Working Through a Nanobody Interface on a Tyrosine Phosphatase Domain Protein

The target is a tyrosine specific protein phosphatases domain-containing protein from Oscillospiraceae, a bacterial family; the sequence may be one domain of it. Proteins of this class typically remove phosphate groups from tyrosine.

Target sequence: MNVSVLSRNDVYKIIVNGEFPKNTAVITFFDPPDGHSAGYQPVDYSDVTDDVFYVCIPDIDWDAFENDPEGIKAFFPQAGEAAEFILKVHDEGKDIICQCDYGQSRSAGCAMAILEYFEGNGKKIFEDHRYFPNQLVFGKILSALKQKQKDVAAFSP

The binder is a nanobody of 117 residues, numbered sequentially along the chain shown.

Starting design: QVQLQESGGGLVEAGGSLRLSCLGSGLTSGFGEMGWFRQAPGKEREFVASIMRLLGWTNYADSVKGRFTISRDNAKNTVYLQMSSLKPEDTAVYYCAGILSGGREVWGQGTQVTVSS

Modelled complex:
Amino acid sequence: MNVSVLSRNDVYKIIVNGEFPKNTAVITFFDPPDGHSAGYQPVDYSDVTDDVFYVCIPDIDWDAFENDPEGIKAFFPQAGEAAEFILKVHDEGKDIICQCDYGQSRSAGCAMAILEYFEGNGKKIFEDHRYFPNQLVFGKILSALKQKQKDVAAFSP
Amino acid sequence: QVQLQESGGGLVEAGGSLRLSCLGSGLTSGFGEMGWFRQAPGKEREFVASIMRLLGWTNYADSVKGRFTISRDNAKNTVYLQMSSLKPEDTAVYYCAGILSGGREVWGQGTQVTVSS
Repeated sequence: MNVSVLSRNDVYKIIVNGEFPKNTAVITFFDPPDGHSAGYQPVDYSDVTDDVFYVCIPDIDWDAFENDPEGIKAFFPQAGEAAEFILKVHDEGKDIICQCDYGQSRSAGCAMAILEYFEGNGKKIFEDHRYFPNQLVFGKILSALKQKQKDVAAFSP
Repeated sequence: QVQLQESGGGLVEAGGSLRLSCLGSGLTSGFGEMGWFRQAPGKEREFVASIMRLLGWTNYADSVKGRFTISRDNAKNTVYLQMSSLKPEDTAVYYCAGILSGGREVWGQGTQVTVSS
């Protein structure tokens, strides 16, 4: 499984140029609307792949949850479903693009979790100075992948 | 108002040791990532070391691997840089940095480290 970290502009360019890679799934992070903006539409992948998982969460981390452990617990409620999608993509022998607006934080945190879980080398993303991986996204995806592994192992005789 | 304050800089002989500290304030939840950078006179600021809150992963510049150790105390919102086998080339102003949501950076004022031969 090849894991890529791409921005909105990177994937838009690849799609428009007819260069979107074959046998490739996408997990995409986009911002929810806020009080002064209706937000923006996520990238449309309908012409290039059927395997897309959409995550609508803001790009916030530990500092946004000052004295708010319930907020941390509630952040990224789709993490379990994202983990199921990632496992299915891996089992089907597909590659995965992790995409967010700038390709630096949420998508890097996701890619870091995938690489750590399957290859034990998520540290490569942390060491790459292009990225500022979102650590809540990283931690929640990684924990969800590990929990799904336990569930599968318990079910398989 | 999130702030970082370095301490522990000073003059030390080559081969000696020094421990830098960086105290974060204005953010009790702490930083997801903290690190050290340095800038020698007339040179660009360069990465020295960083440490991640989750899993405690560390990253080091090649020039300091094996000589410097970064650590953090989350309860004190403090990051440390233990410097050993110091060389004159390590002479610089050392800056602490912290990473906030969206990759936004907070920087300290710096502390001078001078290594005499």

Every structure and every outcome below comes from a computer model, and none has been measured.

In the starting pose, all three binding loops (CDRs) meet the target. In CDR1, Leu27 rests on the target's Asp63, Thr28 and Ser29 hydrogen-bond with its Glu66, and Glu33 lies against its Phe126. CDR2 supplies most of the greasy contact: Met52, Leu54, Leu55 and Trp57 cover a helical surface that includes the target's Met112, Phe126, Gln135 and Phe138, while Arg53 lies on its Trp62. In CDR3, Ile99 meets the target's Phe132, and Ser101 hydrogen-bonds with its Asp61 and Asp63. Each trial below is compared with the running best, which at first is this starting design.

1. Problem: Leu54 sits in CDR2, among the greasy side chains. What happens with phenylalanine in place of Leu54? Solution: The replacement is predicted to impair binding severely, so the running best stays as it is. Leu54 covers the target's Trp62, Gln135 and Phe138, and its backbone hydrogen-bonds to Gln135. With phenylalanine, the model settles on no reliable pose, so no new contacts can be read. One inference is that this site is particular about side-chain shape.

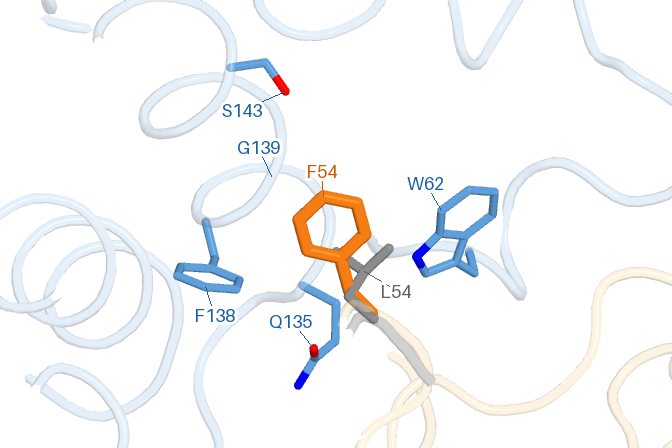
Close-up of phenylalanine (orange) in place of Leu54 (gray), with the target's Trp62, Gln135, Phe138, Gly139 and Ser143 in blue. The close-ups each come from a single predicted structure, whose polar contacts are dashed; some don't hold up in repeat predictions, and the text doesn't count them.

2. Problem: Two CDR2 residues change together: valine in place of Ile51 and glutamate in place of Leu55. Does the pair help or hurt? Solution: Predicted affinity rises, and both replacements are carried forward. Residue 51 only grazes the target's Phe126 before and after. Residue 55 rests on the target's Phe138 either way, now through a charged side chain instead of a greasy one. The contacts do not explain the gain, and the trial cannot say which replacement earns it.

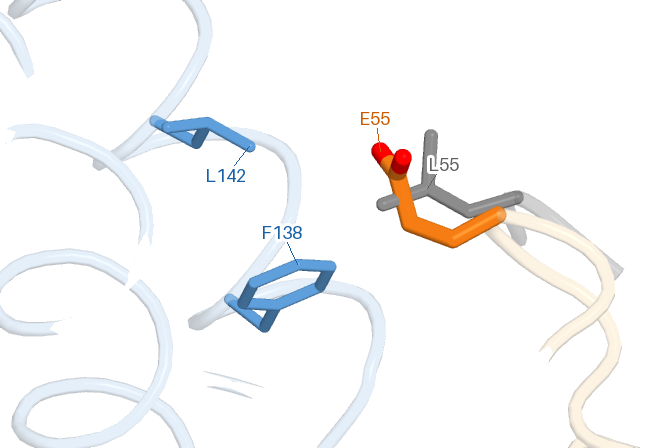
Close-up of glutamate in place of Leu55, with the target's Phe138 and Leu142.

3. Problem: At the start of CDR1, isoleucine comes in place of Leu27 and methionine in place of Thr28. How does the pair fare? Solution: It underperforms the running best in silico, and neither replacement is kept. Isoleucine still rests on the target's Asp63, as leucine does. Thr28 hydrogen-bonds to the target's Glu66 and Asn67; methionine keeps only the backbone bond to Glu66 and lies against that residue. A plausible reason is that methionine's side chain is nonpolar and cannot replace threonine's polar contacts, though the two changes are not separated.

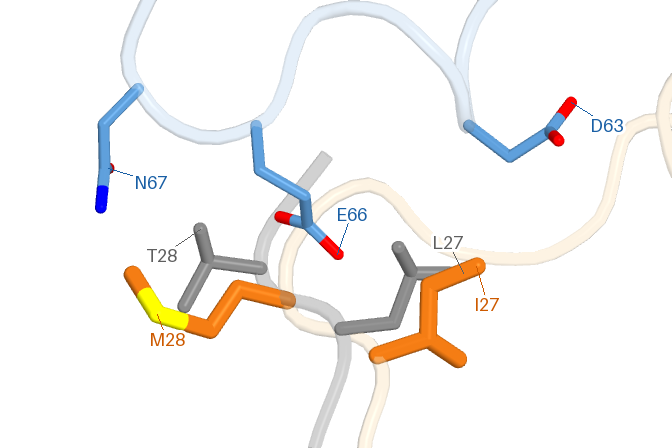
Close-up of isoleucine in place of Leu27 and methionine in place of Thr28, with the target's Asp63, Glu66 and Asn67.

4. Problem: Ser29, also in CDR1, is small and polar. What does aspartate in place of Ser29 do? Solution: This replacement is expected to reduce affinity by a wide margin, and serine stays. Ser29 hydrogen-bonds to the target's Glu66 and to the backbone of its Trp62. Aspartate gives up those bonds and merely rests on Trp62, while Thr28 loses its bonds to Glu66 and Leu54 its backbone bond to Gln135. Repulsion between the new negative charge and the target's acidic Glu66 is a likely cause.

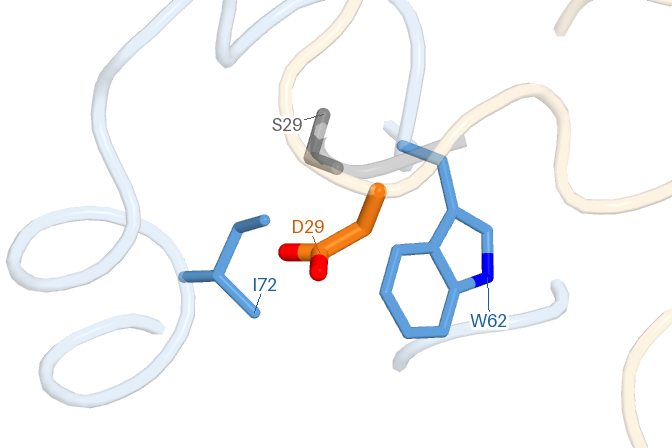
Close-up of aspartate in place of Ser29, the old binder laid onto the new pose, with the target's Trp62 and Ile72.

5. Problem: Arg53 is a long, positively charged residue in CDR2. Can an aromatic side chain serve there, with tyrosine in place of Arg53? Solution: Predicted affinity falls heavily, and arginine remains in the running best. Arg53 lies on the target's Trp62 and hydrogen-bonds through its backbone to Gln135. The tyrosine version gives no dependable pose, so its contacts cannot be compared. Losing a positive charge near the target's acidic Asp63 and Glu66 may contribute, but this is only an inference.

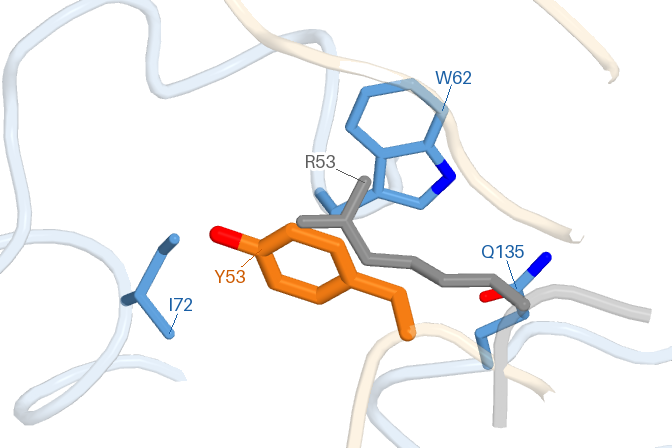
Close-up of tyrosine in place of Arg53, with the target's Trp62, Ile72 and Gln135.

6. Problem: Position 54 in CDR2 returns, this time with isoleucine in place of Leu54. The two side chains have the same atoms, branched differently. Is that difference enough to matter? Solution: In the model it matters greatly: the replacement is predicted to impair binding by a large margin, and Leu54 stays. Leucine covers the target's Gln135 and Phe138 and makes a backbone hydrogen bond to Gln135, whereas the isoleucine version yields no trustworthy pose. Since size and greasiness are matched, side-chain shape is the likelier issue, as it may be for phenylalanine.

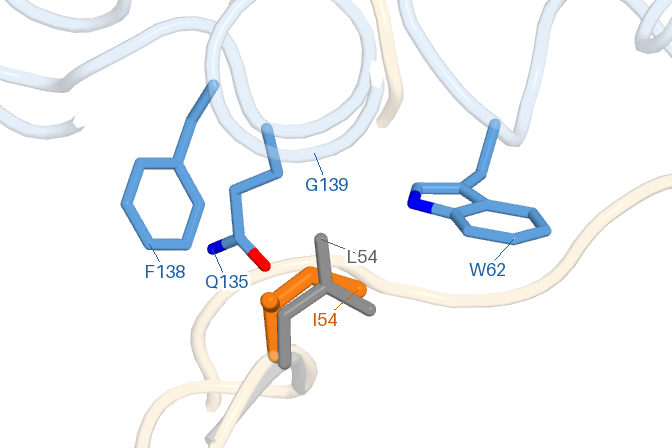
Close-up of isoleucine in place of Leu54, the variant laid onto the earlier design's pose, with the target's Trp62, Gln135, Phe138 and Gly139.

7. Problem: Two neighbors in CDR1 become greasy and branched: isoleucine in place of Ser29 and valine in place of Gly30. What follows? Solution: The pair falls far short of the running best in silico and is dropped. Ile29 leans on the target's Asp63 and has none of serine's hydrogen bonds to Glu66 and Trp62. Val30, like glycine, only grazes the target. Leu54 gains contact with Trp62, but Leu27 leaves Asp63, Phe47 leaves His129, and Thr28 loses its backbone bond to Glu66. Isoleucine's lack of a polar group probably matters, though valine may share the blame.

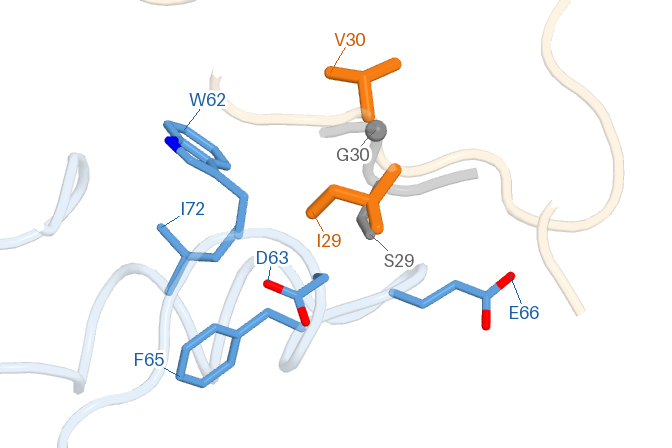
Close-up of isoleucine in place of Ser29 and valine in place of Gly30, with the target's Trp62, Asp63, Phe65, Glu66 and Ile72.

8. Problem: Position 29 in CDR1 now receives a large side chain that is both aromatic and polar, with tyrosine in place of Ser29. Does it suit the site? Solution: The replacement is predicted to improve binding and joins the running best. Serine's bonds to Glu66 and Trp62 go, as do those from Thr28 to Glu66. In return, Tyr29 covers the target's Trp62, Phe65, Asn67 and Ile72 and hydrogen-bonds to the backbone of Asp68, while Thr28 rests on Glu66 and Asn67. Tyrosine plausibly succeeds by pairing a broad greasy ring with a polar group, which neither aspartate nor isoleucine offers.

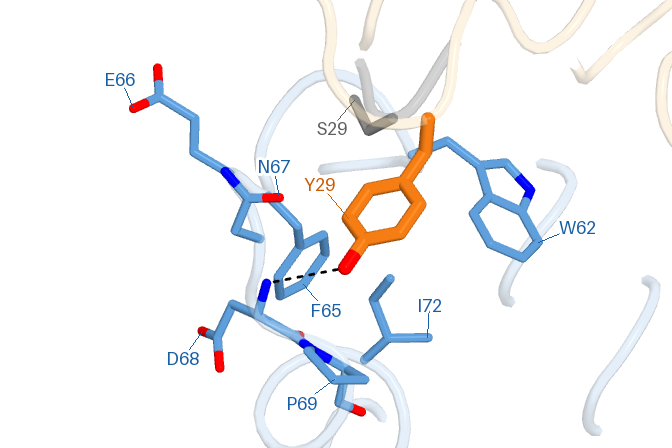
Close-up of tyrosine in place of Ser29, with the target's Trp62, Phe65, Glu66, Asn67, Asp68, Pro69 and Ile72.

9. Problem: Two loops change at once, with alanine in place of Thr58 in CDR2 and aspartate in place of Gly102 in CDR3. How does the design respond? Solution: Predicted affinity drops sharply, and both replacements are discarded. Thr58 makes a backbone hydrogen bond to the target's Lys123, which the alanine version lacks. Gly102 brushes the target's Asp59 and Ser105, while Asp102 holds no lasting contact, and Ser101 loses its bond to the backbone of Asp61. A new negative charge near the target's Asp59 and Asp61 is a reasonable suspect, but the two effects cannot be untangled.

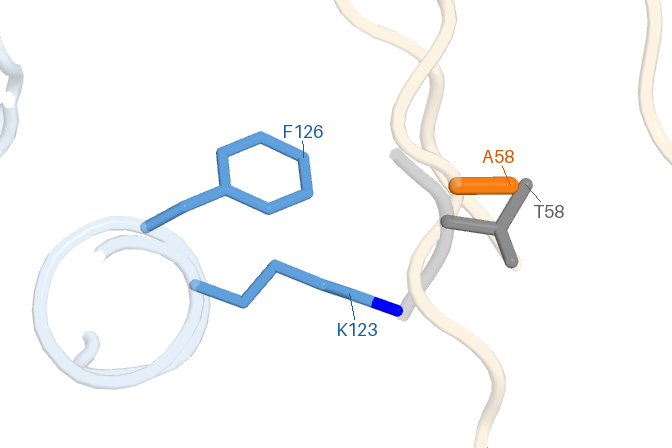
Close-up of alanine in place of Thr58, with the target's Lys123 and Phe126.

10. Problem: Glu55 in CDR2 arrived alongside Val51. What does glycine in place of Glu55 reveal? Solution: This replacement is expected to reduce affinity, so glutamate stays. Glu55 rests on the target's Phe138; glycine makes no lasting contact with the target at all. The simplest inference is that glycine, having no side chain, leaves Phe138 less covered. The comparison favors glutamate over glycine, but not necessarily over the original leucine.

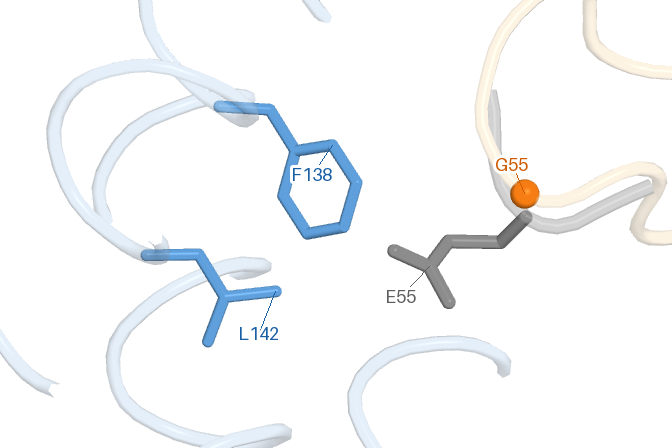
Close-up of glycine in place of Glu55, with the target's Phe138 and Leu142.

11. Problem: Val51, the other partner in that CDR2 pair, is trimmed, with alanine in place of Val51. Does so small a cut register? Solution: It does: the trimmed design underperforms in silico, and valine is retained. Neither side chain does more than graze the target's Phe126. The losses lie nearby, where Leu54 gives up its contact and backbone hydrogen bond with Gln135, and Glu55 gives up Phe138. Valine's extra bulk may help hold this loop in place.

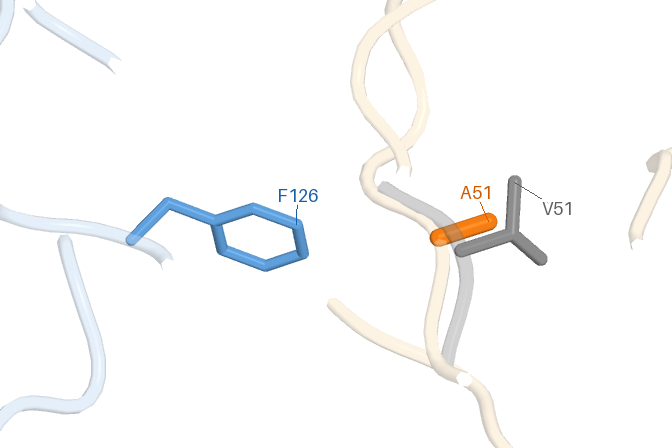
Close-up of alanine in place of Val51, with the target's Phe126.

12. Problem: Glu33 lies at the end of CDR1. What changes with threonine, smaller and uncharged, in place of Glu33? Solution: Predicted affinity improves, and threonine enters the running best. Both residues rest on the target's Phe126, but threonine adds a hydrogen bond to Gln135. An uncharged side chain plausibly suits the greasy ring better while still offering a polar group to its neighbor.

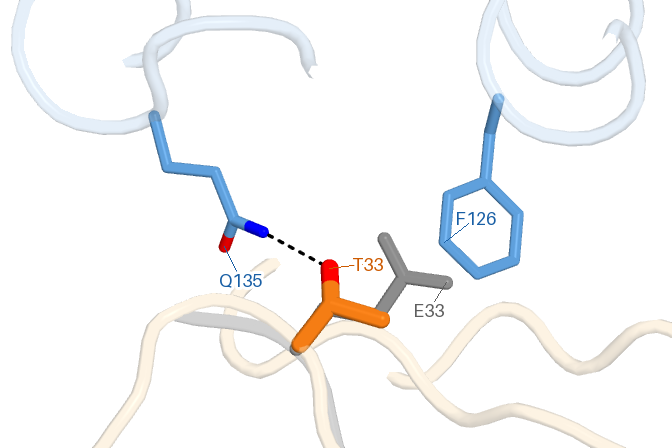
Close-up of threonine in place of Glu33, with the target's Phe126 and Gln135.

13. Problem: Two large CDR2 residues change together: tyrosine in place of Arg53 and phenylalanine in place of Trp57. Can the loop absorb both? Solution: Binding is predicted to suffer badly, and the running best is unchanged. Phe57 touches the same target residues as Trp57: Met112, Glu116, Gly122, Lys123, Phe126 and Phe138. Tyr53 still lies on Trp62 and gains a backbone bond to Gln135. Elsewhere, Tyr29 loses Asn67 and its bond to Asp68, and Asn59 loses its bond to His129. Tyrosine at 53 also fails alone in the model, so it may drive much of the fall; phenylalanine's share is unknown.

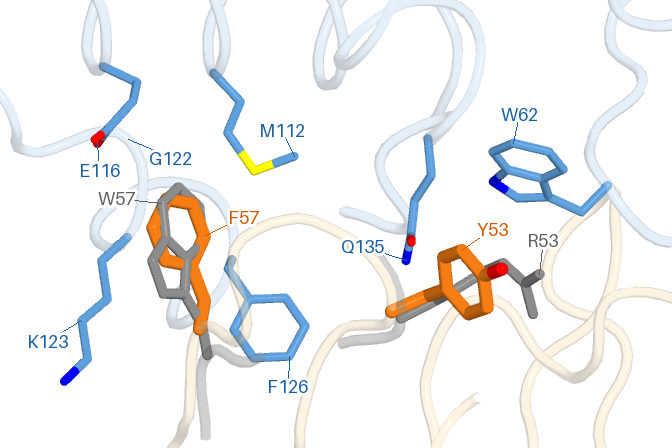
Close-up of tyrosine in place of Arg53 and phenylalanine in place of Trp57, with the target's Trp62, Met112, Glu116, Gly122, Lys123, Phe126 and Gln135.

14. Problem: In CDR3, leucine comes in place of Ile99, one greasy residue for another. Is there a preference? Solution: Predicted affinity is essentially unchanged, and isoleucine stays. Ile99 rests on the target's Phe132, while leucine only skims it. That weaker contact seems to cost little, perhaps because the two side chains are equally greasy.

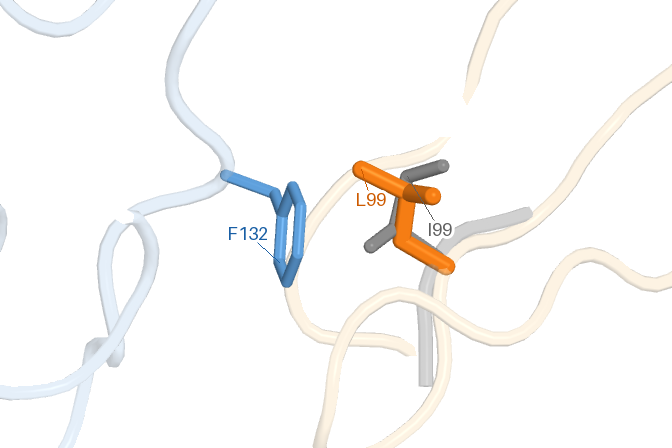
Close-up of leucine in place of Ile99, with the target's Phe132.

15. Problem: Glu105, late in CDR3, is negatively charged. Does removing the charge matter, with glutamine in place of Glu105? Solution: The model sees no real difference, and glutamate is kept. Either residue makes only marginal contact with the target's Phe132, so the charge probably has little to act on here.

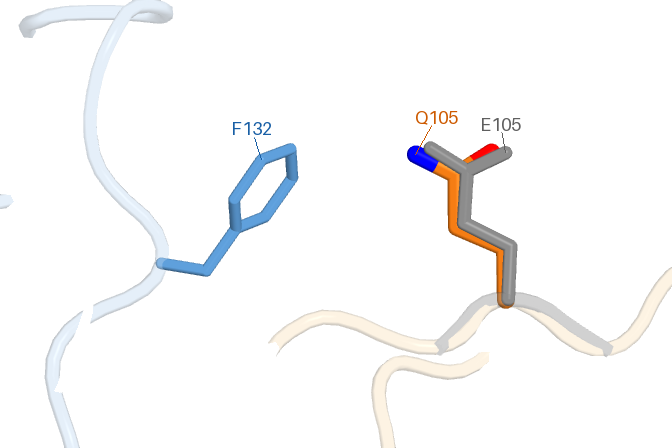
Close-up of glutamine in place of Glu105, with the target's Phe132.

16. Problem: Glutamate returns in place of Thr33 in CDR1, together with arginine in place of Gly103 in CDR3. Do they add up to a gain? Solution: The pair is predicted to impair binding, and neither is carried forward. Arg103 reaches the target's Tyr102, Gln104 and Phe132 and hydrogen-bonds to Gln104, where glycine hardly makes contact. Glu33 keeps Phe126 but loses threonine's bond to Gln135. That loss fits the earlier preference for threonine, though arginine's own effect stays hidden.

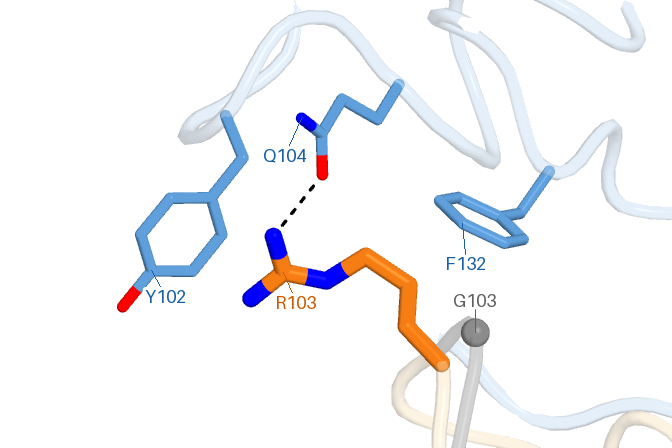
Close-up of arginine in place of Gly103, with the target's Tyr102, Gln104 and Phe132.

17. Problem: Ser101 in CDR3 faces an acidic part of the target. Is arginine in place of Ser101 a natural match? Solution: The replacement is expected to reduce affinity greatly, and serine stays. Arginine does form a salt bridge with the target's Asp63 and still rests on Ile60. It loses serine's bonds to Asp63 and to the backbone of Asp61, and Ile99 leaves Phe132. Arginine is probably too large for a place that a small residue fills well.

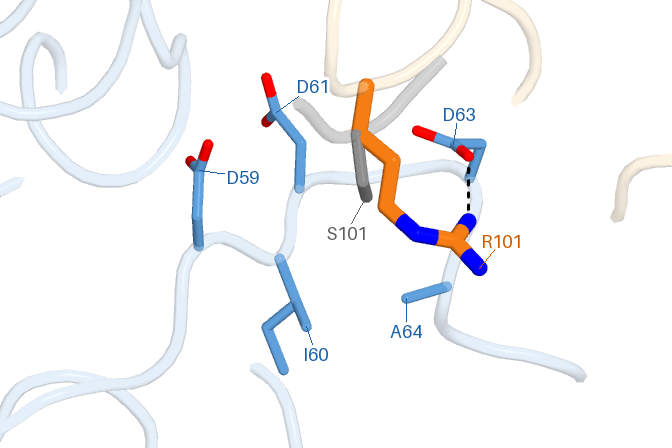
Close-up of arginine in place of Ser101, with the target's Asp59, Ile60, Asp61, Asp63 and Ala64.

The overall best is therefore the running best after trial 12. It carries four replacements: tyrosine at 29, threonine at 33, valine at 51 and glutamate at 55. It is predicted to bind far better than the starting design, with a confident modelled interface.

Final design: QVQLQESGGGLVEAGGSLRLSCLGSGLTYGFGTMGWFRQAPGKEREFVASVMRLEGWTNYADSVKGRFTISRDNAKNTVYLQMSSLKPEDTAVYYCAGILSGGREVWGQGTQVTVSS

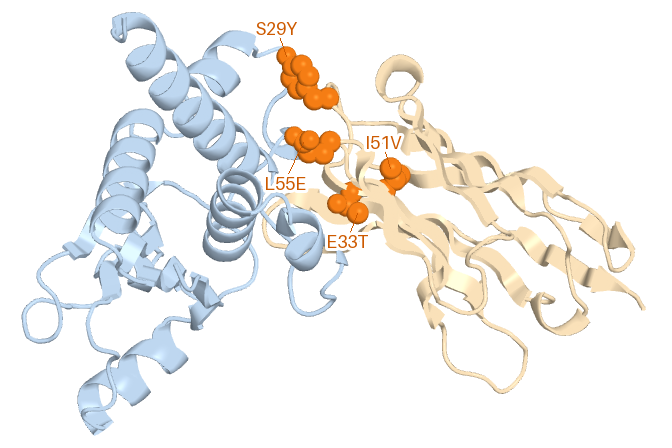
The whole final complex, with the target in pale blue, the binder in pale orange, and the side chains that differ from the start as orange spheres.

What this target wants from a binder

The predictions favor a CDR2 that keeps leucine at 54, since both phenylalanine and isoleucine cost heavily there. They also favor arginine at 53 over tyrosine. Trp57 covers a wide patch around the target's Phe126 and Phe138, but its one replacement was tried alongside another, so its need for tryptophan is unsettled. At 51, valine is favored over alanine, and at 55, glutamate over glycine; which of the two drove their joint gain remains open.

In CDR1, position 29 favors a side chain both aromatic and polar, such as tyrosine, to cover the target's Trp62, Phe65 and Ile72. Position 33 favors a small polar residue, such as threonine, beside Phe126 and Gln135. In CDR3, Ser101 is best kept small and polar against the target's Asp61 and Asp63, while positions 99 and 105 tolerate the mild changes tried.

The predictions advise against adding negative charge near the target's acidic loop: aspartate at 29 fares badly alone, and aspartate at 102 does so in a pair. They also caution that a new contact, even a salt bridge, may not repay the ones it displaces.